Client: The target is a bacterial phospholipid/glycerol acyltransferase domain-containing protein.

Target sequence: MCKALIQGLAGDGFSFWVGCANGVDRSFRKSLSESAYTDRVFVGCAFRGRVKALSNYGLSASVVVPEGLSPKAALRRRTLYLVKRSCMVILFPEDPYTGQWGRGSRLVFRAALDQLKPVFVICSSCLKGSDHYRVIGSCLYGAQGFWVVPHTISDGGPCDEEF

Starting minibinder: MINFAFLADKAGNPEFAERFEEFFRLLRRLRKMGREERRRRIREALREIERYFEAARRRGRPESSLLAQFREFLEELERE

Predicted starting complex, target first:
Amino acid sequence: MCKALIQGLAGDGFSFWVGCANGVDRSFRKSLSESAYTDRVFVGCAFRGRVKALSNYGLSASVVVPEGLSPKAALRRRTLYLVKRSCMVILFPEDPYTGQWGRGSRLVFRAALDQLKPVFVICSSCLKGSDHYRVIGSCLYGAQGFWVVPHTISDGGPCDEEF
Amino acid sequence: MINFAFLADKAGNPEFAERFEEFFRLLRRLRKMGREERRRRIREALREIERYFEAARRRGRPESSLLAQFREFLEELERE
């Protein structure tokens, strides 16, 4: 499933920015490092110590935030940078143990909406649309999920119940 | 914590990457359009996708599953 998604998107000519965190980011970095597309993968780091970490599996990594930030501010800035560099976001938001969205996933989702980037959300729960985005259930290269497409900014006219 | 983002890389297929961005811009704006303009814009986008698939067939290349998915979205929205 993840391999087919990577192969399909790389075949379309996309490159991949990925975070340097543990958990699913690490699993995704491992999968990318085992693919034929490692020259299209970039690891964005908040901390210099993470650039040469063995858990990057030899992928190209760099610090993408200014020095002098607190650890939380650096992680937030790294996430905003990755979203800014991307034309769309693929998000695996659910914690494997609790099923709930973690702080990092919520930040990515919010940042993508604020920057008007579509998000393909791979999750087990149904997503509901809102006044700010449309949700379309779909299957992308075999991965079942939901496109979340932010609306352009609106002043809240008579049609506020659009989703 | 789960985050995954990627950048469209124009070096391999720049025209294709630009089309992805254009289609998502269209999807974002459809709710602001009048019904007649929405249908016109959808039909124009569908013709563009078909021209891309015709060119791909002439070069013996497979159709992009992502563009095929957008074709299906637009066809469904056209029927609304």

Consultant: Every structure and outcome here is predicted by a model; none is measured.

Client: Does the binder mutant F4A/L66R/F73Y hold onto the target as well as the starting design?

Consultant: No, it is predicted to hold less well, so the start remains our reference, the best design so far. Binder F4 lies against target F16, F28 and I90, L66 against target F14, L140 and W147, and F73 against target I136, S138 and W147. The mutant has no reliable placement, but removing a ring and adding charge probably suit these oily surfaces poorly.

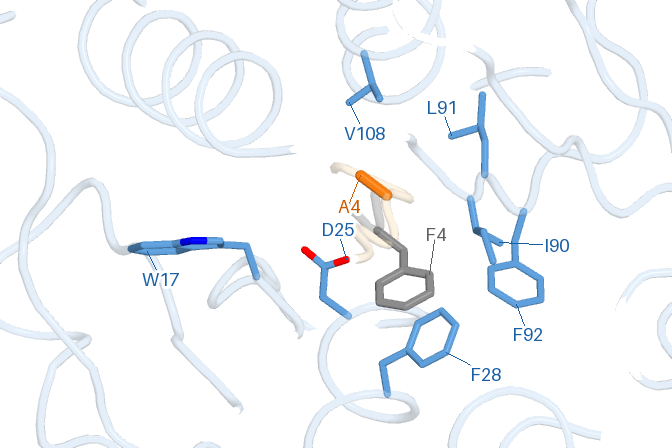
F4A near target F28, I90 and F92, with the old side chain gray, the new one orange and target residues blue. Here and below, any dashes link polar atoms that lie close in one sampled model; some don't hold up in repeat predictions, and the text doesn't count them.

Client: Is M1F/L66A/L77N a weaker or stronger partner?

Consultant: Weaker, the prediction suggests, with its position uncertain. Binder M1 and L77 only graze the target in the reference, so my suspicion falls on L66A: alanine is probably too short to span target F14, L140 and W147.

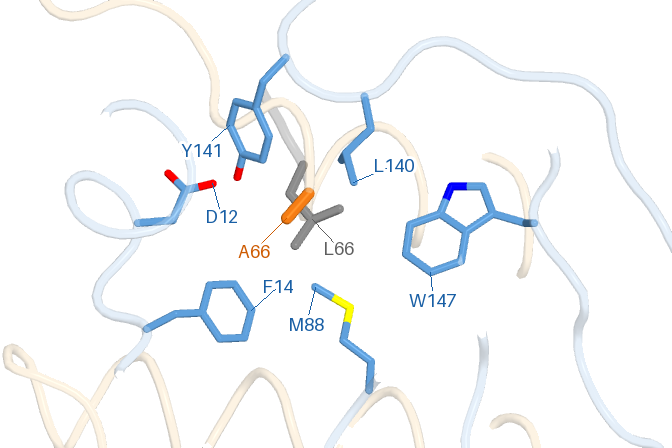
L66A beside target F14, L140 and W147.

Client: Say what L7N/F24Y does to the interaction.

Consultant: It loosens the modelled interaction. Binder L7, on the strand, rests against target W17, R85 and S86, while F24, on the first helix, meets target P118 and W147. Both substitutions add polarity, which may be costly to bury, though the new contacts are unresolved.

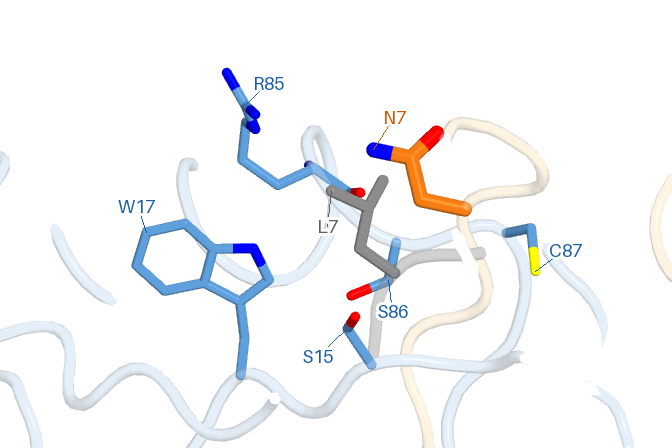
L7N overlaid on the reference pose, near target W17, R85 and S86.

Client: What does N3D/L27V/L66S do to binding?

Consultant: It weakens predicted binding and leaves no trustworthy arrangement. The backbone of binder N3 hydrogen-bonds to target D25, so aspartate could bring like charges together. L27V shortens a side chain touching target V149, and L66S puts a small polar group at a hydrophobic patch. Any of these could contribute.

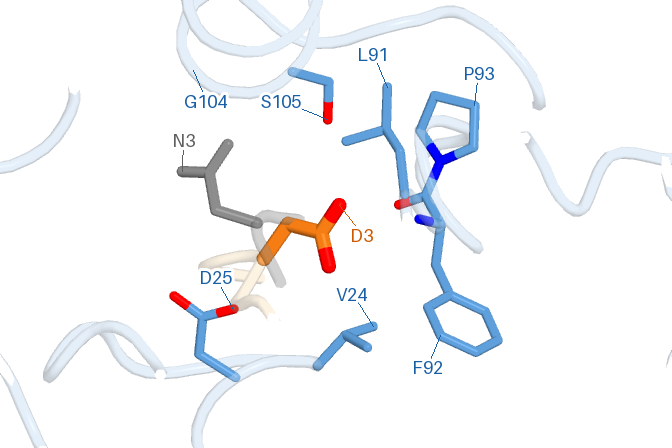
N3D overlaid on the reference pose, near target V24, D25 and F92.

Client: Does F16E/L66M hold on as well as the reference?

Consultant: No, it is expected to hold less well. Binder F16 lies against target D12, which could repel a glutamate. Methionine keeps position 66 hydrophobic but is more flexible than leucine. Without a dependable structure, both explanations are guesses.

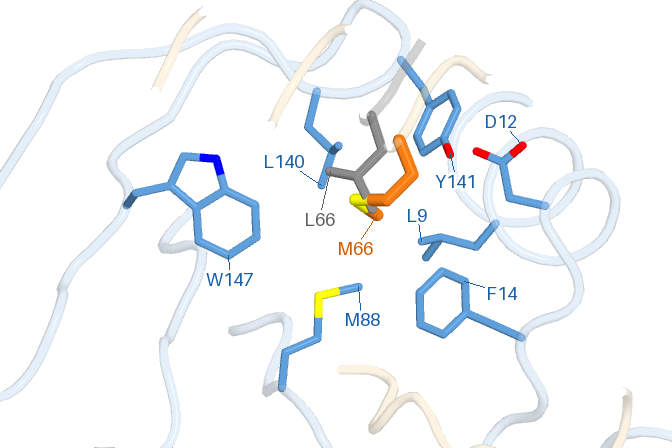
L66M among target F14, M88, L140 and W147.

Client: Is I2A/F4L a weaker or stronger partner?

Consultant: Apparently neither, by prediction, so the reference stays. Binder L4 takes over the contacts I2 makes with target V24, F92 and S105, leaving A2 loosely engaged. Binder F6 inherits the backbone pairing of F4 with target I90. The strand seems to slide by two residues, trading one fit for another.

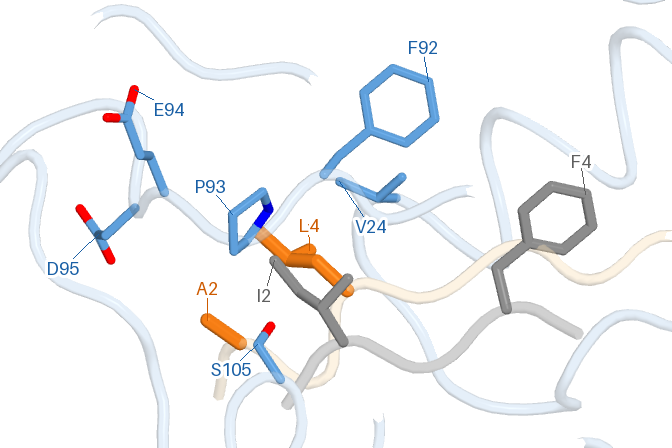
F4L and I2A near target V24, F92 and S105, with the old binder overlaid on the new pose.

Client: Say what F16Y/E21M/F24A does to the interaction.

Consultant: It loosens the computed interaction, and the placement becomes unclear. All three sit in the binder's first helix, where F16 touches target D12 and E21 just brushes target C87. F24A removes the ring that covers target P118 and W147, plausibly the main cost.

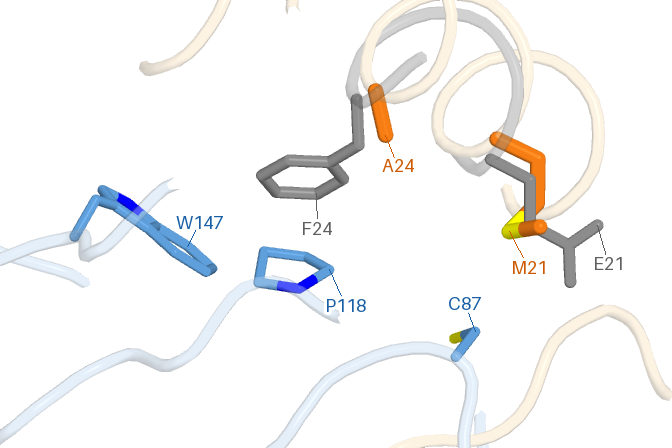
F24A and E21M overlaid on the reference pose, near target C87, P118 and W147.

Client: What does F20R/R31K do to binding?

Consultant: It weakens binding in the model, with no settled pose. R31K keeps the charge beside target H151. F20R is more drastic, replacing an aromatic partner of target F14 with a charged group that probably prefers water.

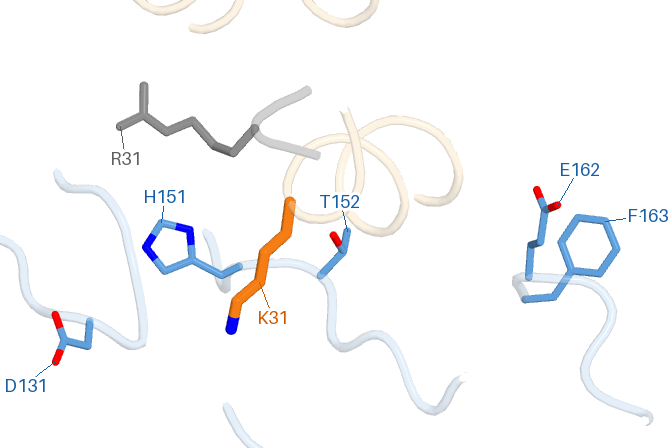
R31K near target H151 and T152.

Client: Does M1I/R28L/S64D still hold on as well?

Consultant: No, its predicted hold is poorer and its geometry uncertain. Binder M1 hardly engages, but R28 hydrogen-bonds to the backbone of target L116, which a leucine side chain cannot do. Binder S64 hydrogen-bonds to target D12, where aspartate would likely be repelled.

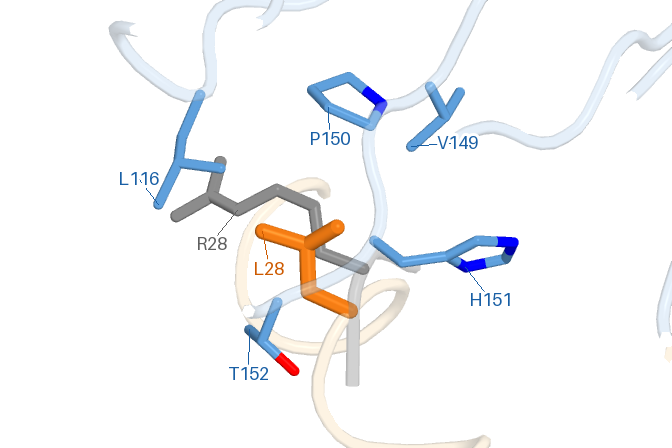
R28L overlaid on the reference pose, near target L116 and P150.

Client: Is D9E/Q69N a weaker or stronger partner?

Consultant: Stronger, it appears from the prediction, and it becomes the reference. In the binder's third helix, N69 keeps glutamine's hydrogen bonds to target S138, W147 and the C139 backbone, and also nestles against W147. The shorter amide may allow a closer fit: the pose shifts, and binder S65 gains a hydrogen bond to the backbone of target Y141. Meanwhile binder E9 and L7 lack the earlier bonds to target S15, so the gain seems to lie with the helix, though neither substitution is tested alone.

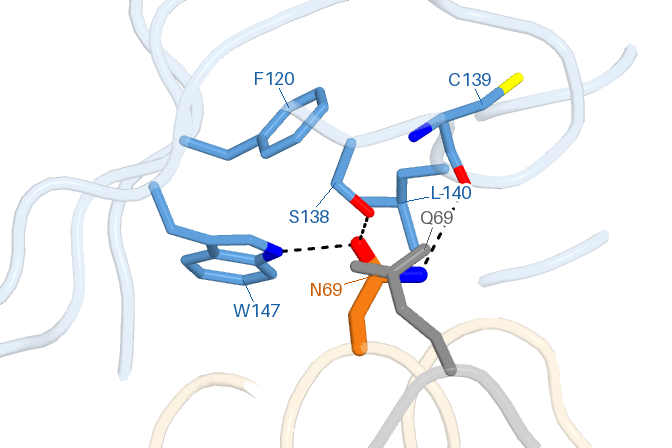
Q69N beside target S138, C139 and W147.

Client: Say what R31E/R38I/S65Q does to the interaction.

Consultant: It loosens the predicted interaction. In the new reference, binder R31 touches target T152, R38 has no steady partner, and S65 sits against target Y141. Reversing a charge or crowding the serine's place might hurt, but the mutant cannot be placed well enough to tell.

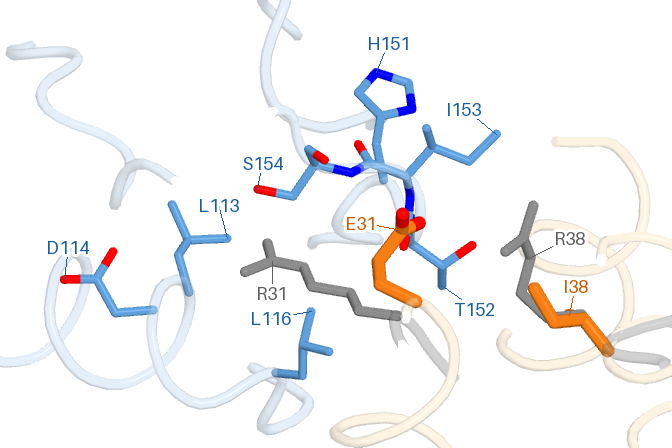
R31E and R38I overlaid on the reference pose, near target H151, T152 and S154.

Client: What does K10H/F20M/E80W do to binding?

Consultant: It weakens predicted binding greatly. Binder loop residues K10 and E80 have little or no steady contact in the reference, which points toward losing the F20 ring against target F14. With no credible pose, the contacts don't explain so large a drop.

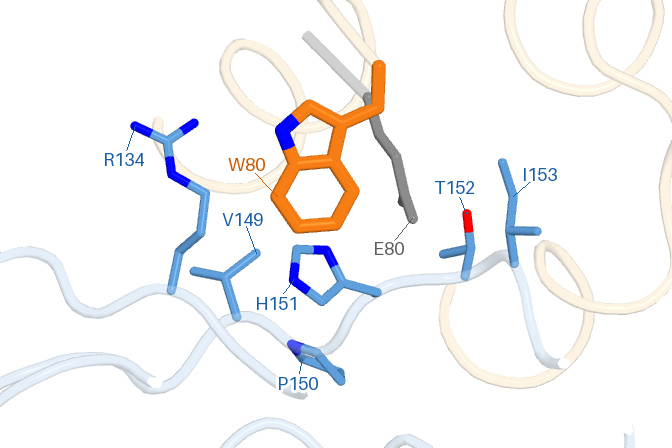
E80W overlaid on the reference pose, near target R134, H151 and I153.

Client: Does S64H/L66I/E76F hold on as well as before?

Consultant: No, it is predicted to hold far less well, in no definite orientation. E76F removes the charge behind a salt bridge to target R134, and S64H may disrupt the hydrogen bond to target D12. Isoleucine branches nearer the backbone than leucine, so it could also fit poorly against target F14, L140 and W147.

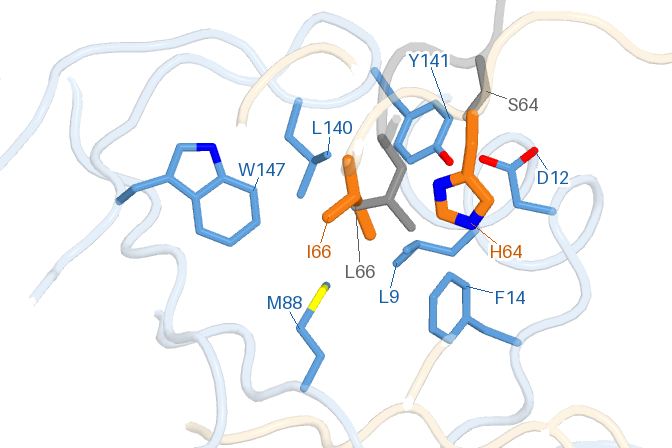
L66I and S64H near target D12, F14, L140 and W147.

Client: Is L7V/F16L/F70L a weaker or stronger partner?

Consultant: Apparently neither in the model, so it isn't carried forward. Binder L7 touches target F16; V7 adds target F14, M88 and I90, plus backbone pairing with C87 and M88. Binder L16 keeps the contacts with target D12 and F14, and position 70 still has no steady partner. Why the added contacts bring no gain is unclear.

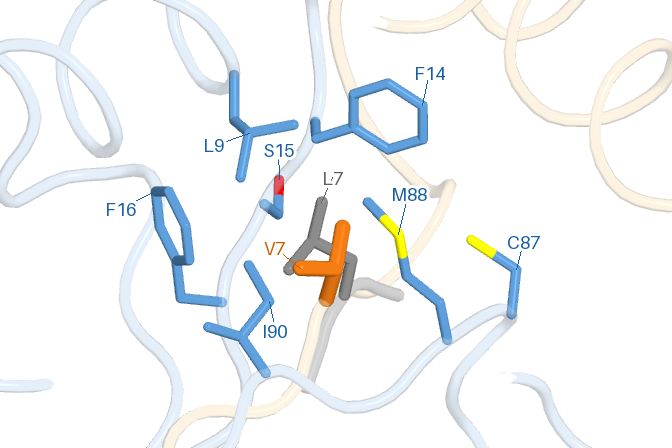
L7V among target F14, F16, M88 and I90.

Client: Say what I2A/F6L/L7E does to the interaction.

Consultant: It tightens the modelled interaction, making this the reference. The pose shifts. Where binder F6 only skims the surface, L6 settles against target L9, F14, F16 and M88 and pairs with the backbone of C87 and M88. Binder E7 trades leucine's contact with target F16 for a salt bridge to R85 and hydrogen bonds to W17 and the S15 backbone. Binder A2 and F4 pair with the backbone of target F92 and I90. Together the substitutions probably help the strand align, with oily and charged side chains facing suitable partners.

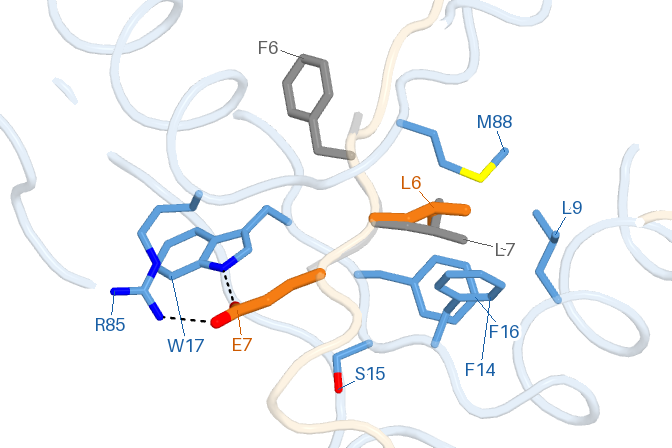
F6L and L7E near target F14, F16, W17, R85 and M88.

Client: What does A8F/K10G/F73I do to binding?

Consultant: It strengthens predicted binding greatly, and all three pass into the reference. Binder F8 covers target G13 as well as the F14 that alanine touches. Binder I73 reaches target I136, W147 and V149, where the ring meets only I136. G10 just brushes target G13 but may let the loop bend more easily. Binder F24 also moves from target W147 to F14 and C87. Better hydrophobic fit is a plausible cause, though no single substitution can claim it.

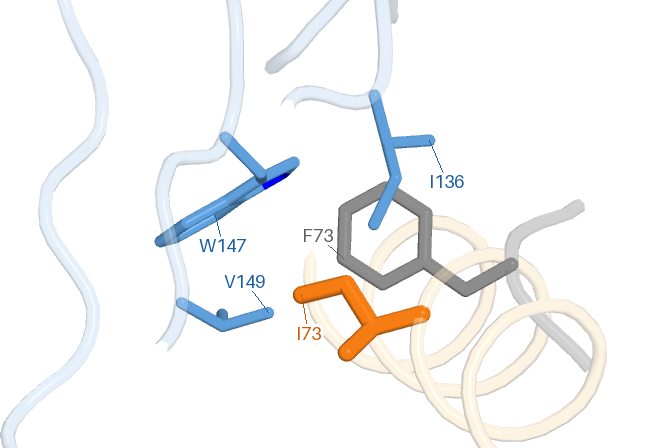
F73I beside target I136, W147 and V149.

Client: Does M1G/N3Q/F4L still hold on as well?

Consultant: Yes, and even better by prediction, so it becomes the reference. Binder G1 gives up methionine's firm contact with target F92, and Q3 meets target V108 instead of L91 and F92. Binder L4 keeps target F16, F28 and I90 and the backbone pairing, but loses the ring's reach to I6, V18 and F92. Although binder L6 picks up target L9, the contacts don't readily explain the improvement.

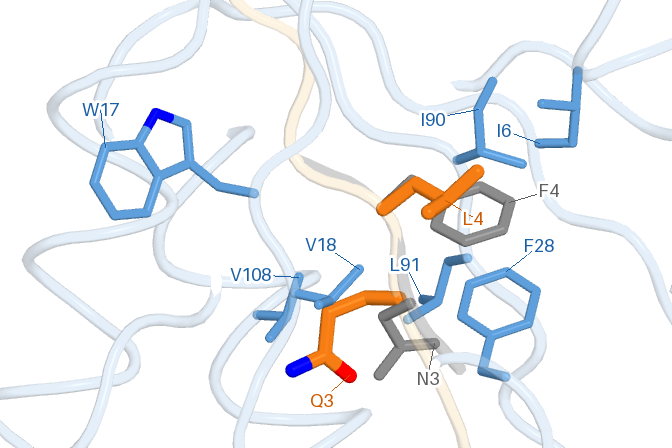
F4L and N3Q near target F28, I90 and V108.

Client: Is F8Y/R38I/E72D a weaker or stronger partner?

Consultant: Weaker, the model suggests, so the reference stands. Binder Y8 keeps target G13 and F14 and adds a hydrogen bond to the D12 backbone, while I38, like arginine, touches target T152. But D72 loses glutamate's hydrogen bond to target S138, probably for lack of reach. Binder N13 also loses its bond to target G11, and R31 its contact with target T152. These losses may outweigh the new bond.

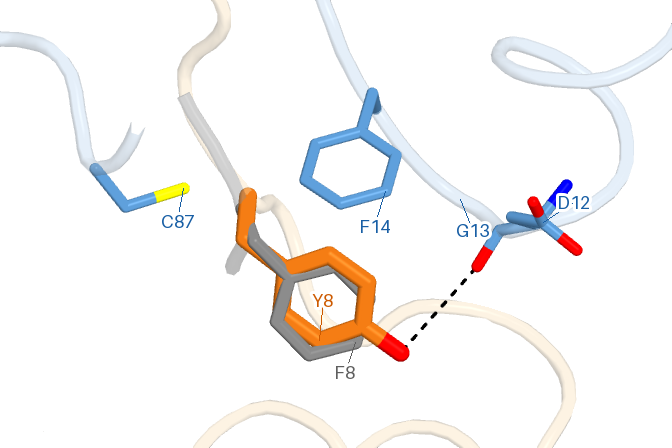
F8Y beside target D12, G13 and F14.

Client: Which design comes out best overall?

Consultant: The one carrying M1G, I2A, N3Q, F4L, F6L, L7E, A8F, D9E, K10G, Q69N and F73I. It is predicted to bind far better than the start, with a confidently modelled interface.

Its sequence: GAQLALEFEGAGNPEFAERFEEFFRLLRRLRKMGREERRRRIREALREIERYFEAARRRGRPESSLLANFREILEELERE

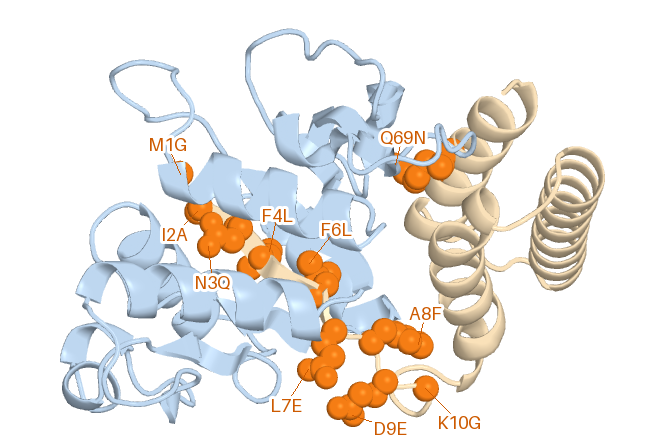
The final complex, with the target pale blue, the binder pale orange and side chains that differ from the start as orange spheres.

Client: What does this target want from a binder?

Consultant: The predictions favor a strand that pairs with the target backbone at S15, W17, C87, M88, I90 and F92. Leucines at binder positions 4 and 6 suit the hydrophobic surface around target F16 and I90, while glutamate at 7 suits target R85 and W17.

They also favor surrounding target F14 with binder F8, F20, F24 and L66, and placing I73 against target I136, W147 and V149. Polar side chains need suitable reach: binder S65 for target Y141, N69 and E72 for target S138, and the acids E76 and E80 for target R134.

They argue against replacing binder F20, F24 or L66, putting acids beside target D12 or D25, and removing the salt bridges to target R134. Because every mutant combines substitutions, each of these preferences remains an inference.